The target is a CheW-like domain-containing protein from Nitrosomonadales: MNTQHNAVLFEFTSGRHAAIGLHEVAELVMSPRLVNVPLAPDYCHSLCIWQDRAIPFVELAPLIGQRSLEKVSLALVVTYFARSNGEQRWGALGLSTYFRMMSVGDDTACLLPQDSPAWPSIAHSCFQLLDENVPILNLDALFEQRL

The starting design is a helical minibinder of 70 residues: MTPKERYLRALRENPEIFQRDFPQIAQEIAPILPGRFDLREAAVDPELFDKFIDAVFELLAEALIERGRQ

The predicted pose of the binder on its target:
């Protein structure tokens, strides 16, 4: 029996994709309200104002040595449970222009992309979609761990 | 001194800590803010929004200073 998992595929920079579990999606936000934090790291340069929260805003492109988006028009608010204490947390991911739901089978598993040494630190698995190896993010690693 | 100025001073004293730890710092302050502000009101009232931003920078500065002591 091939186990299927519900995932959300998103484009984090032009032509590059990542995924999370469907249960990790909280909200898709158009024109997110960002507060720049001077001298914060390139991959997490702002806080996203979402509901009554100021949550960290992460762009994956700088983490893998690519340029930040020139304008952030779309963010995916995500949720996870912190490994340190089991508390529910929220964060925001910058999207370029693309988001869709899909089912991912275990038979599509593949190696992480080889274009950056950063992927093992922020992804826990990977599946192949056409000619792309799509990392499935580890949100606790991305938002809670020192990178 | 404004909250942003206090944050920038704390940052200059501990620049490597902030680059290393900002996402964790952001997650530490995130639950504190909801009890202090109604962001639906702040979204349309510039004075309330400025106070919210001041609180963000004050909390960032406090967290950065505390990490610098460790």
């Amino acid at each position: 029996m091939n186990t299927q998992h519900n995932a959300v595929l998103f484009e984090f920079t032009s032509g590059r994709h990542a995924a999370i579990g469907l249960h990790e999606v909280a909200e898709l936000v158009m024109s997110p309200r960002l507060v720049n934090v001077p001298l914060a790291p390139d991959y997490c340069h702002s806080l996203c104002i979402w509901q009554d929260r100021a949550i960290p805003f992460v762009e994956l492109a700088p983490l893998i040595g690519q340029r930040s988006l020139e304008k952030v028009s779309l963010a995916l608010v995500v949720t996870y449970f912190a490994r340190s204490n089991g508390e529910q947390r929220w964060g925001a991911l910058g999207l370029s222009t693309y988001f869709r739901m899909m089912s991912v089978g275990d038979d599509t598993a593949c190696l992480l992309p080889q274009d950056s040494p950063a992927w093992p630190s922020i992804a826990h698995s990977c599946f192949q979609l056409l000619d792309e190896n799509v990392p499935i993010l580890n949100l606790d690693a991305l938002f809670e761990q020192r990178l | 001194m404004t909250p942003k100025e206090r944050y920038l001073r704390a940052l200059r004293e501990n620049p490597e800590i902030f680059q290393r730890d900002f996402p964790q710092i952001a997650q530490e302050i995130a639950p504190i803010l909801p009890g202090r502000f109604d962001l639906r009101e702040a979204a349309v009232d510039p004075e309330l929004f400025d106070k919210f931003i001041d609180a963000v920078f004050e909390l960032l500065a406090e967290a950065l200073i505390e990490r610098g002591r460790q």

The site spans strands and loops of the target. Val35, Val37, Pro38, Leu47 and Ile49 offer nonpolar surface, as does the loop from Leu39 to Cys44, while Arg33, Asp52, Arg53, Tyr80 and Arg146 supply polar groups. The binder lays its second helix across the site, with support from the first, third and fourth. All structures and binding outcomes here are computed, and none is measured. Each round alters the running best, initially the starting design, and is judged against it.

Round 1 makes the substitution Leu60Asn, and predicted binding is reduced. In the fourth helix, Leu60 only grazes the target's Val37, yet the asparagine variant has no reliable placement on the target. A polar amide may suit this nonpolar spot poorly, or may disturb the binder's own packing.

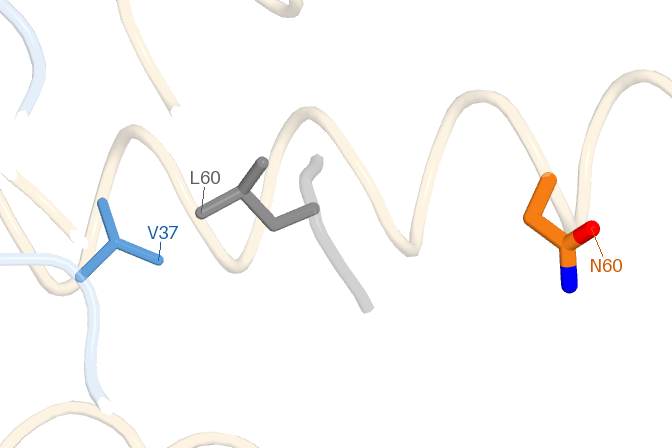
Leu60Asn is overlaid on the earlier pose beside target Val37, with the old side chain gray, the new one orange and the target blue. Each close-up shows one of several predicted models, with close polar atoms joined by dashes; the description keeps to bonds found in a majority of the models.

In round 2, Ala30Ile comes out behind in the prediction. Ala30, in the second helix, makes marginal contact with the target's Ala54. The variant's pose is uncertain, but isoleucine branches right next to the backbone and may be awkward to fit here.

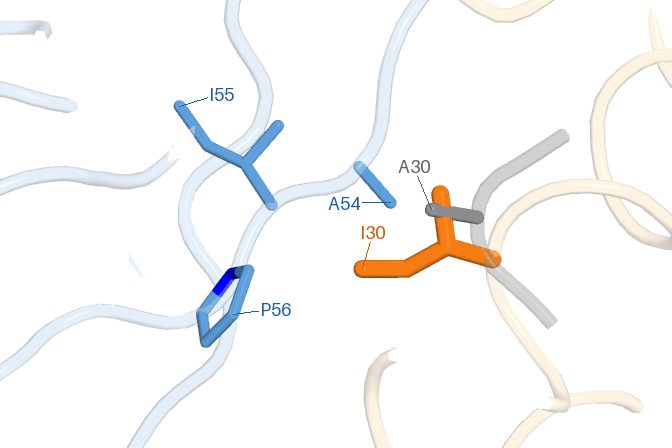
Ala30Ile is shown with target Ala54, Ile55 and Pro56.

Round 3 tries Ala30Leu, which leaves predicted binding essentially unchanged. Leucine reaches beyond alanine to rest against the target's Leu47, Ala54 and Ile55, while contacts elsewhere are both gained and lost. Since leucine and isoleucine are the same size, shape is the likelier problem in round 2. The running best keeps alanine.

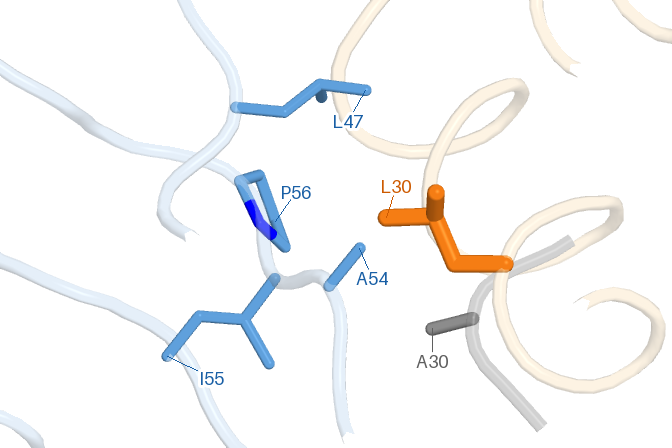
Ala30Leu is shown with target Leu47, Ala54, Ile55 and Pro56.

With Phe49Ala in round 4, predicted binding is reduced. The ring of Phe49, in the fourth helix, lies against the target's Arg33, and without it no dependable pose emerges. An aromatic face can cover much of an arginine side chain, a job probably beyond a methyl group.

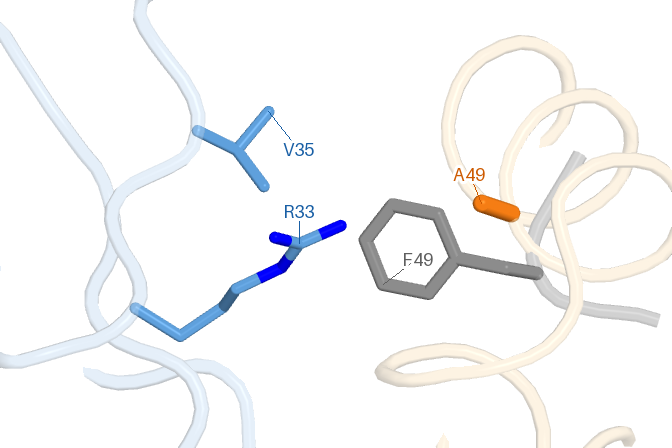
Phe49Ala appears beside target Arg33 and Val35.

Round 5 combines Gln19Tyr, Arg20Tyr and Phe37His, and comes out far behind in the prediction. In the running best, Gln19 hydrogen-bonds to the target backbone at Leu39 and touches Pro41. The binder's Arg20 sits against the like-charged target Arg146, and its loop residue Phe37 brushes target Asp52. The variant cannot be placed with confidence, and the loss cannot be assigned to any one substitution.

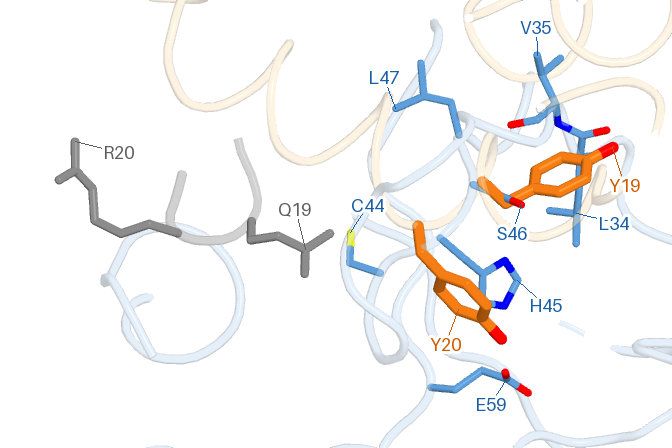
Gln19Tyr and Arg20Tyr are overlaid on the earlier pose, with target residues including Leu34, Val35, Cys44 and Leu47.

Gln24Tyr and Val56Phe, paired in round 6, reduce predicted binding. The binder's Gln24 hydrogen-bonds to the target backbone at Glu144 and Gln145, while its Val56 just reaches target Leu47. The new contacts are uncertain, so lost hydrogen bonds and crowding by either ring all remain possible causes.

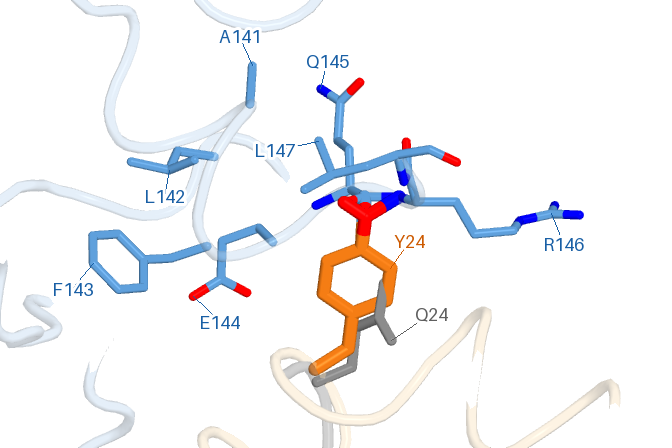
Gln24Tyr is shown with the target stretch from Ala141 to Leu147.

Round 7 brings Lys4Val, Leu33His and Phe57Tyr, and the variant falls behind in the prediction. Beforehand, the target's Pro38 is covered by binder Phe57 and skimmed by binder Lys4, while binder Leu33 lightly meets target Asp52 and Ala54. No clear pose emerges afterward. Added polarity at positions 33 and 57 may be costly, though neither change is tested alone.

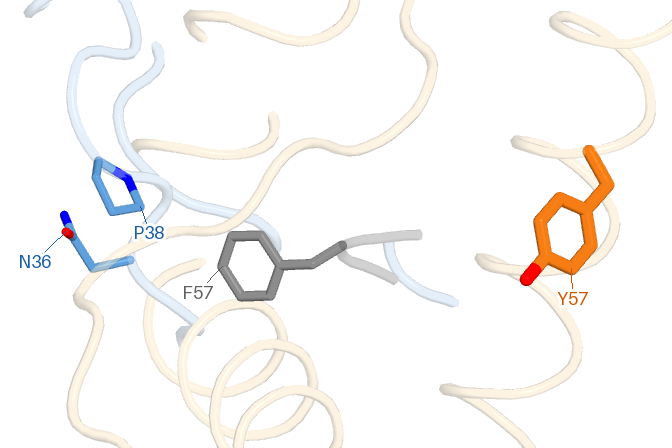
Phe57Tyr is overlaid on the earlier pose near target Asn36 and Pro38.

Round 8 tests Gln27Phe, and predicted binding is reduced. From the second helix, Gln27 rests on the target's Pro56 and hydrogen-bonds to its Tyr80 and the backbone of its Trp90. A phenylalanine side chain cannot form those bonds, which may be why the variant finds no settled pose.

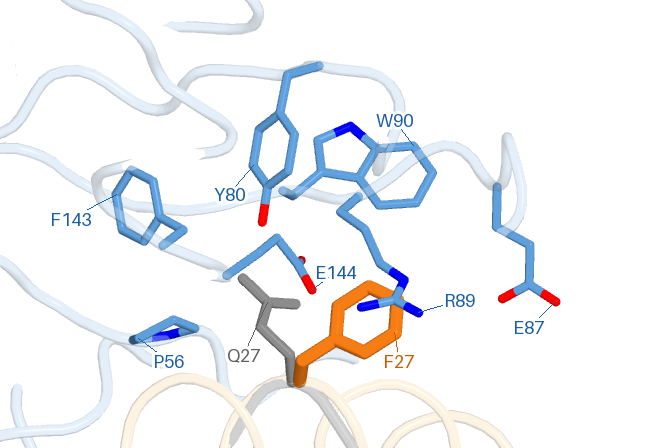
Gln27Phe is overlaid on the earlier pose among target residues including Pro56, Tyr80, Trp90 and Phe143.

Asp21Ala, in round 9, comes out behind in the prediction. Asp21, also in the second helix, forms a salt bridge with the target's Arg146. The variant's placement is unreliable, but removal of the negative charge is a plausible cause.

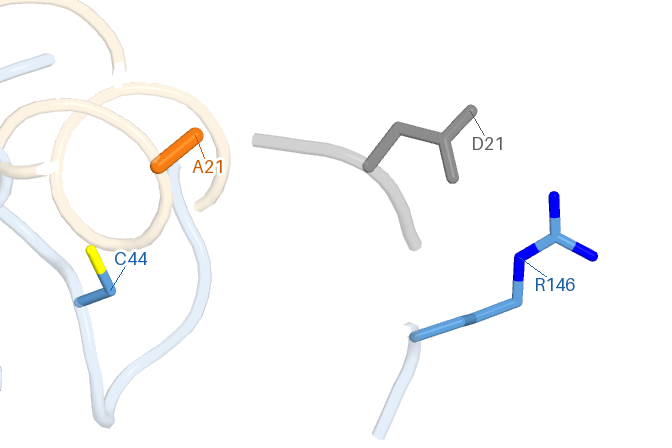
Asp21Ala is overlaid on the earlier pose with target Cys44 and Arg146.

Round 10 makes Asp21Tyr, and predicted binding is again reduced, with no trustworthy pose. A small and a large neutral residue both fall short of aspartate, which suggests that the charge pairing with target Arg146 matters more than size.

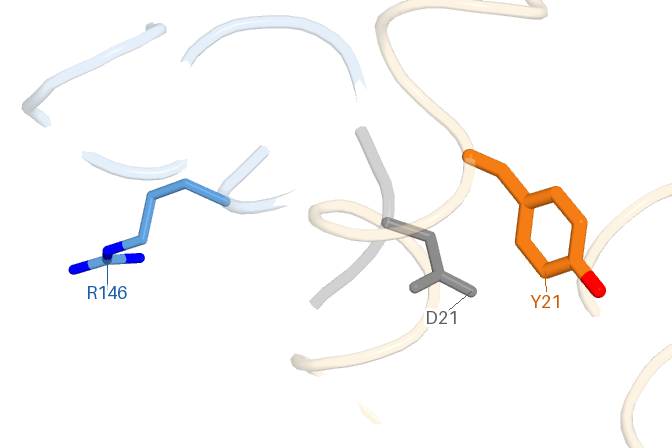
Asp21Tyr appears with target Arg146.

In round 11, Leu60Tyr reduces predicted binding. Leucine's faint contact with target Val37 does little to explain this, and the variant's contacts are unresolved. Taken with asparagine, the result hints that position 60 prefers a medium-sized nonpolar side chain. The starting design is still the running best.

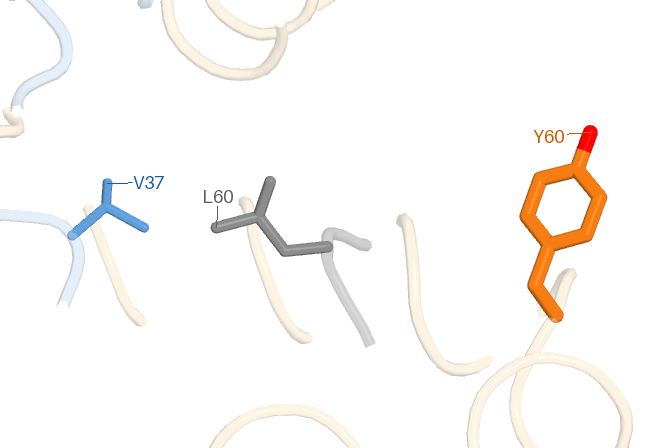
Leu60Tyr is overlaid on the earlier pose next to target Val37.

Round 12 pairs Pro34Glu with Pro46Glu, and predicted binding is greatly improved. Pro34, in the second helix, lies against the target's Asp52 and Arg53; Glu34 keeps the Arg53 contact and hydrogen-bonds to the target backbone at Ala54. Pro46, in the fourth helix, has no steady partner, whereas Glu46 forms a salt bridge with target Arg33.

Nearby, the binder's Ala30 and Leu39 settle against target Ala54, though some packing is lost elsewhere, including that of binder Phe22 on target Leu47. Both glutamates put negative charge near an arginine, and replacing prolines may also ease the helices, so this round cannot divide the credit. Both substitutions enter the running best.

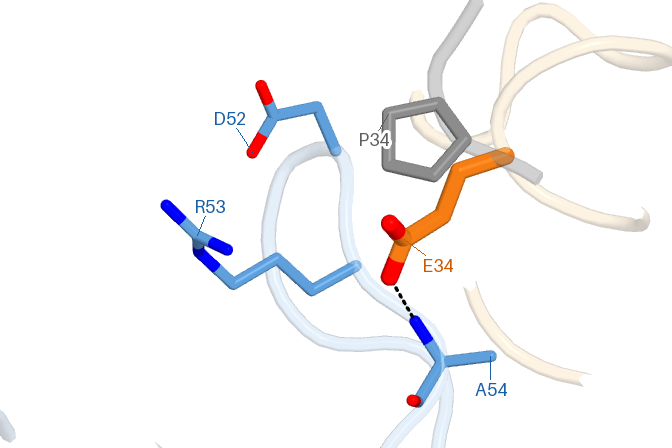
Pro34Glu is shown with target Asp52, Arg53 and Ala54.

Gln27Tyr follows in round 13 and comes out ahead in the prediction. Like the glutamine, tyrosine touches the target's Pro56 and hydrogen-bonds to its Tyr80. It also lies against target Arg89 and Phe143 and bonds to the Trp90 backbone, as glutamine does in the starting design. The contrast with phenylalanine suggests that a ring pays here when it carries a hydroxyl to preserve the hydrogen bonding, although the two are tested on different backgrounds. Tyr27 is carried forward.

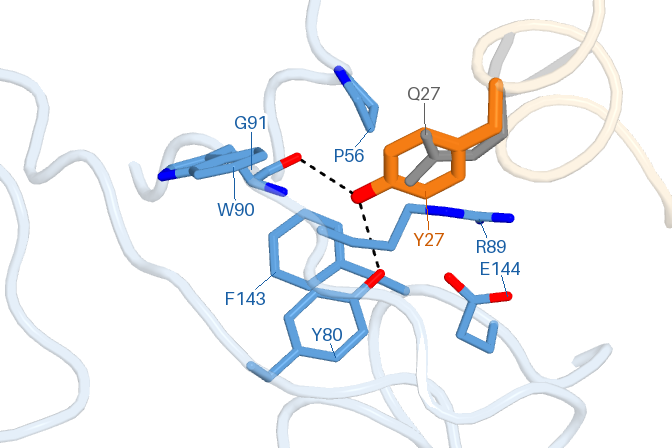
Gln27Tyr sits among target residues including Pro56, Tyr80, Arg89, Trp90 and Phe143.

Round 14 combines Phe18Ala, Glu34Ala and Ile53Glu, and predicted binding is about unchanged. Ala18, in the second helix, gives up the ring's packing on target Val37 and Ala40. Ala34 loses the contact with target Arg53 and the bond to Ala54, while Glu53, in the fourth helix, meets target Val35 as isoleucine does. Unless opposing effects cancel, the binder's Phe18 and Glu34 contribute less than their contacts suggest. None of these substitutions is kept.

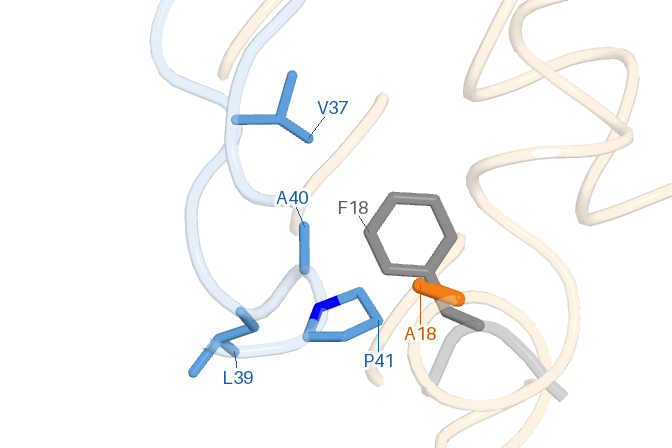
Phe18Ala is shown with target Val37, Leu39, Ala40 and Pro41.

Phe18Ala with Pro23Ile, in round 15, comes out roughly level in the prediction. Ala18 again makes only glancing contact. Ile23 retains proline's contacts with the target's Tyr43 and Cys44 and extends to its Pro56, Val58 and Phe143, while binder Gln19 loses its bond to the target's Leu39 backbone. Wider contact at one position need not improve the whole, and the running best stays as it is.

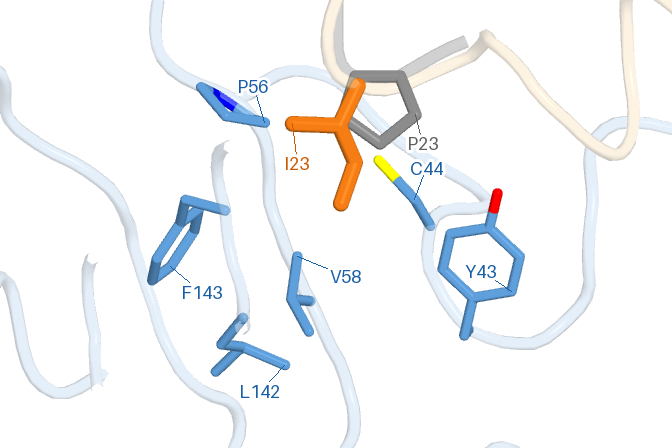
Pro23Ile appears with target Tyr43, Cys44, Pro56, Val58, Leu142 and Phe143.

Round 16 makes Leu8Met, Ala43Glu and Phe49Leu, and predicted binding is reduced. Met8, in the first helix, meets target Leu39 more fully than leucine does. Glu43, in the third, keeps alanine's contacts and adds packing on target Arg33. Phe49, however, by now spans the target's Arg33, Val35 and Ile49, and Leu49 holds only Arg33. That shrinkage is a likely cause and agrees with round 4, but it is not isolated here.

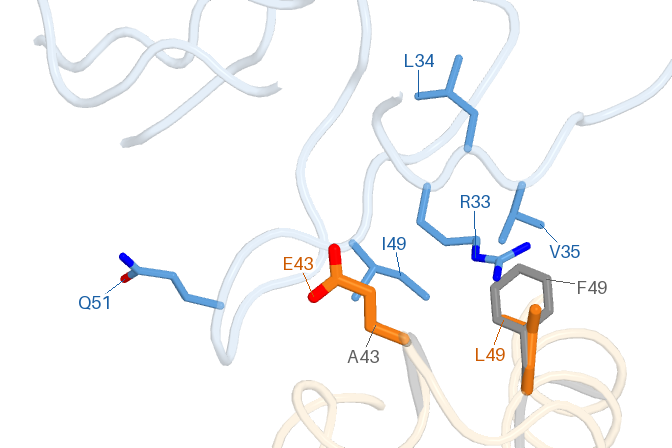
Phe49Leu and Ala43Glu are shown with target Arg33, Leu34, Val35, Ile49 and Gln51.

In round 17, Leu11Ala, Phe18Ala and Glu34Ala together improve predicted binding. Ala11, in the first helix, still touches target Leu39, while Ala18 and Ala34 shed contacts much as in round 14. The binder's Leu8 now rests against target Pro38 and Leu39, and its Gln19 gains a hydrogen bond to the target backbone at Ala40.

Smaller side chains may let this target loop nestle closer. Leu11Ala cannot take sole credit, because round 14 also differs by carrying Ile53Glu. All three alanines join the running best.

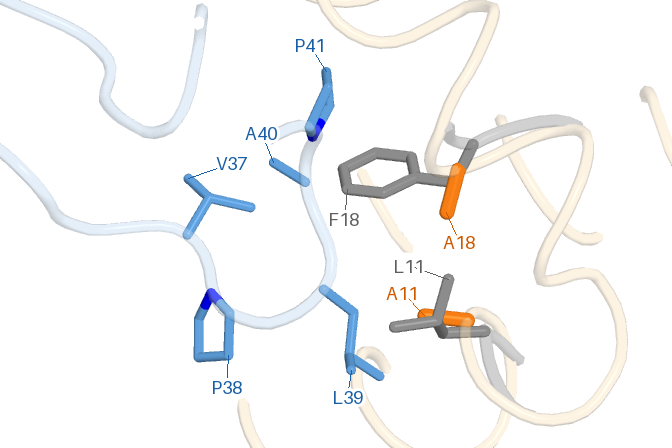
Phe18Ala and Leu11Ala are shown along the target loop from Val37 to Pro41.

Round 18 tries Leu8Gly, Phe22Leu and Phe49Met, and comes out far behind in the prediction. Gly8 loses nearly all of leucine's contact with target Pro38 and Leu39, and glycine tends to loosen a helix. In the second helix, Phe22 covers the target's Val37, Ala40, Pro41, Cys44 and Ser46, whereas Leu22 reaches only Val37 and Cys44. Met49 lets go of target Val35. Thinner nonpolar packing probably explains the drop, though each substitution's share is unknown.

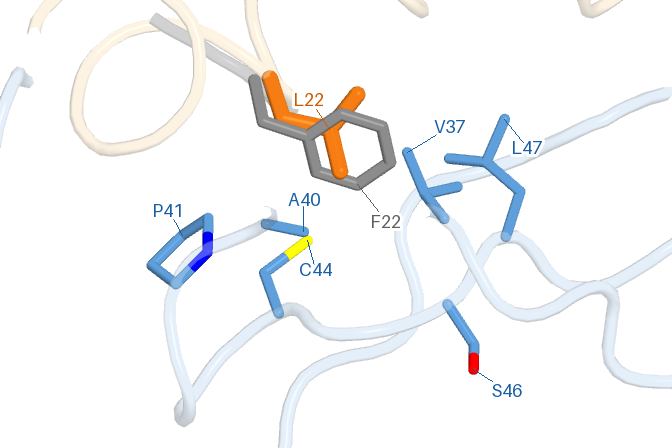
Phe22Leu appears with target Val37, Ala40, Pro41, Cys44, Ser46 and Leu47.

The best design overall is that of round 17, which comes out far ahead of the start in the prediction and has a confidently modelled interface. It differs from the start by Leu11Ala, Phe18Ala, Gln27Tyr, Pro34Ala and Pro46Glu, and its sequence is: MTPKERYLRAARENPEIAQRDFPQIAYEIAPILAGRFDLREAAVDEELFDKFIDAVFELLAEALIERGRQ

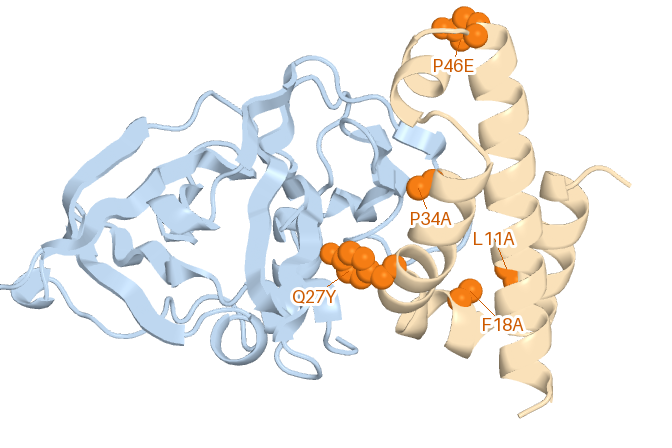
The whole final complex is shown with the target pale blue, the binder pale orange and the side chains that differ from the start as orange spheres.

Against this target, the predictions favor aromatic packing flanked by paired charges. At binder position 27 they favor tyrosine, whose ring meets the target's Pro56, Arg89 and Phe143 while its hydroxyl can bond to Tyr80 and the Trp90 backbone. They favor phenylalanine at 49, across target Arg33, Val35 and Ile49, and probably at 22, against the loop from Val37 to Cys44, though that position is changed only alongside others. They also favor acidic residues facing target arginines: Asp21 opposite Arg146 and, on the evidence of a paired substitution, Glu46 opposite Arg33.

Around these, the best predicted design keeps leucine at binder positions 8 and 60, and glutamine at 19 and 24 for hydrogen bonding. Alanine suffices at 11, 18, 30 and 34. The predictions argue against neutralizing Asp21, shrinking Phe49, placing a ring without a hydroxyl at 27, using isoleucine at 30, or exchanging Leu60 for a more polar side chain.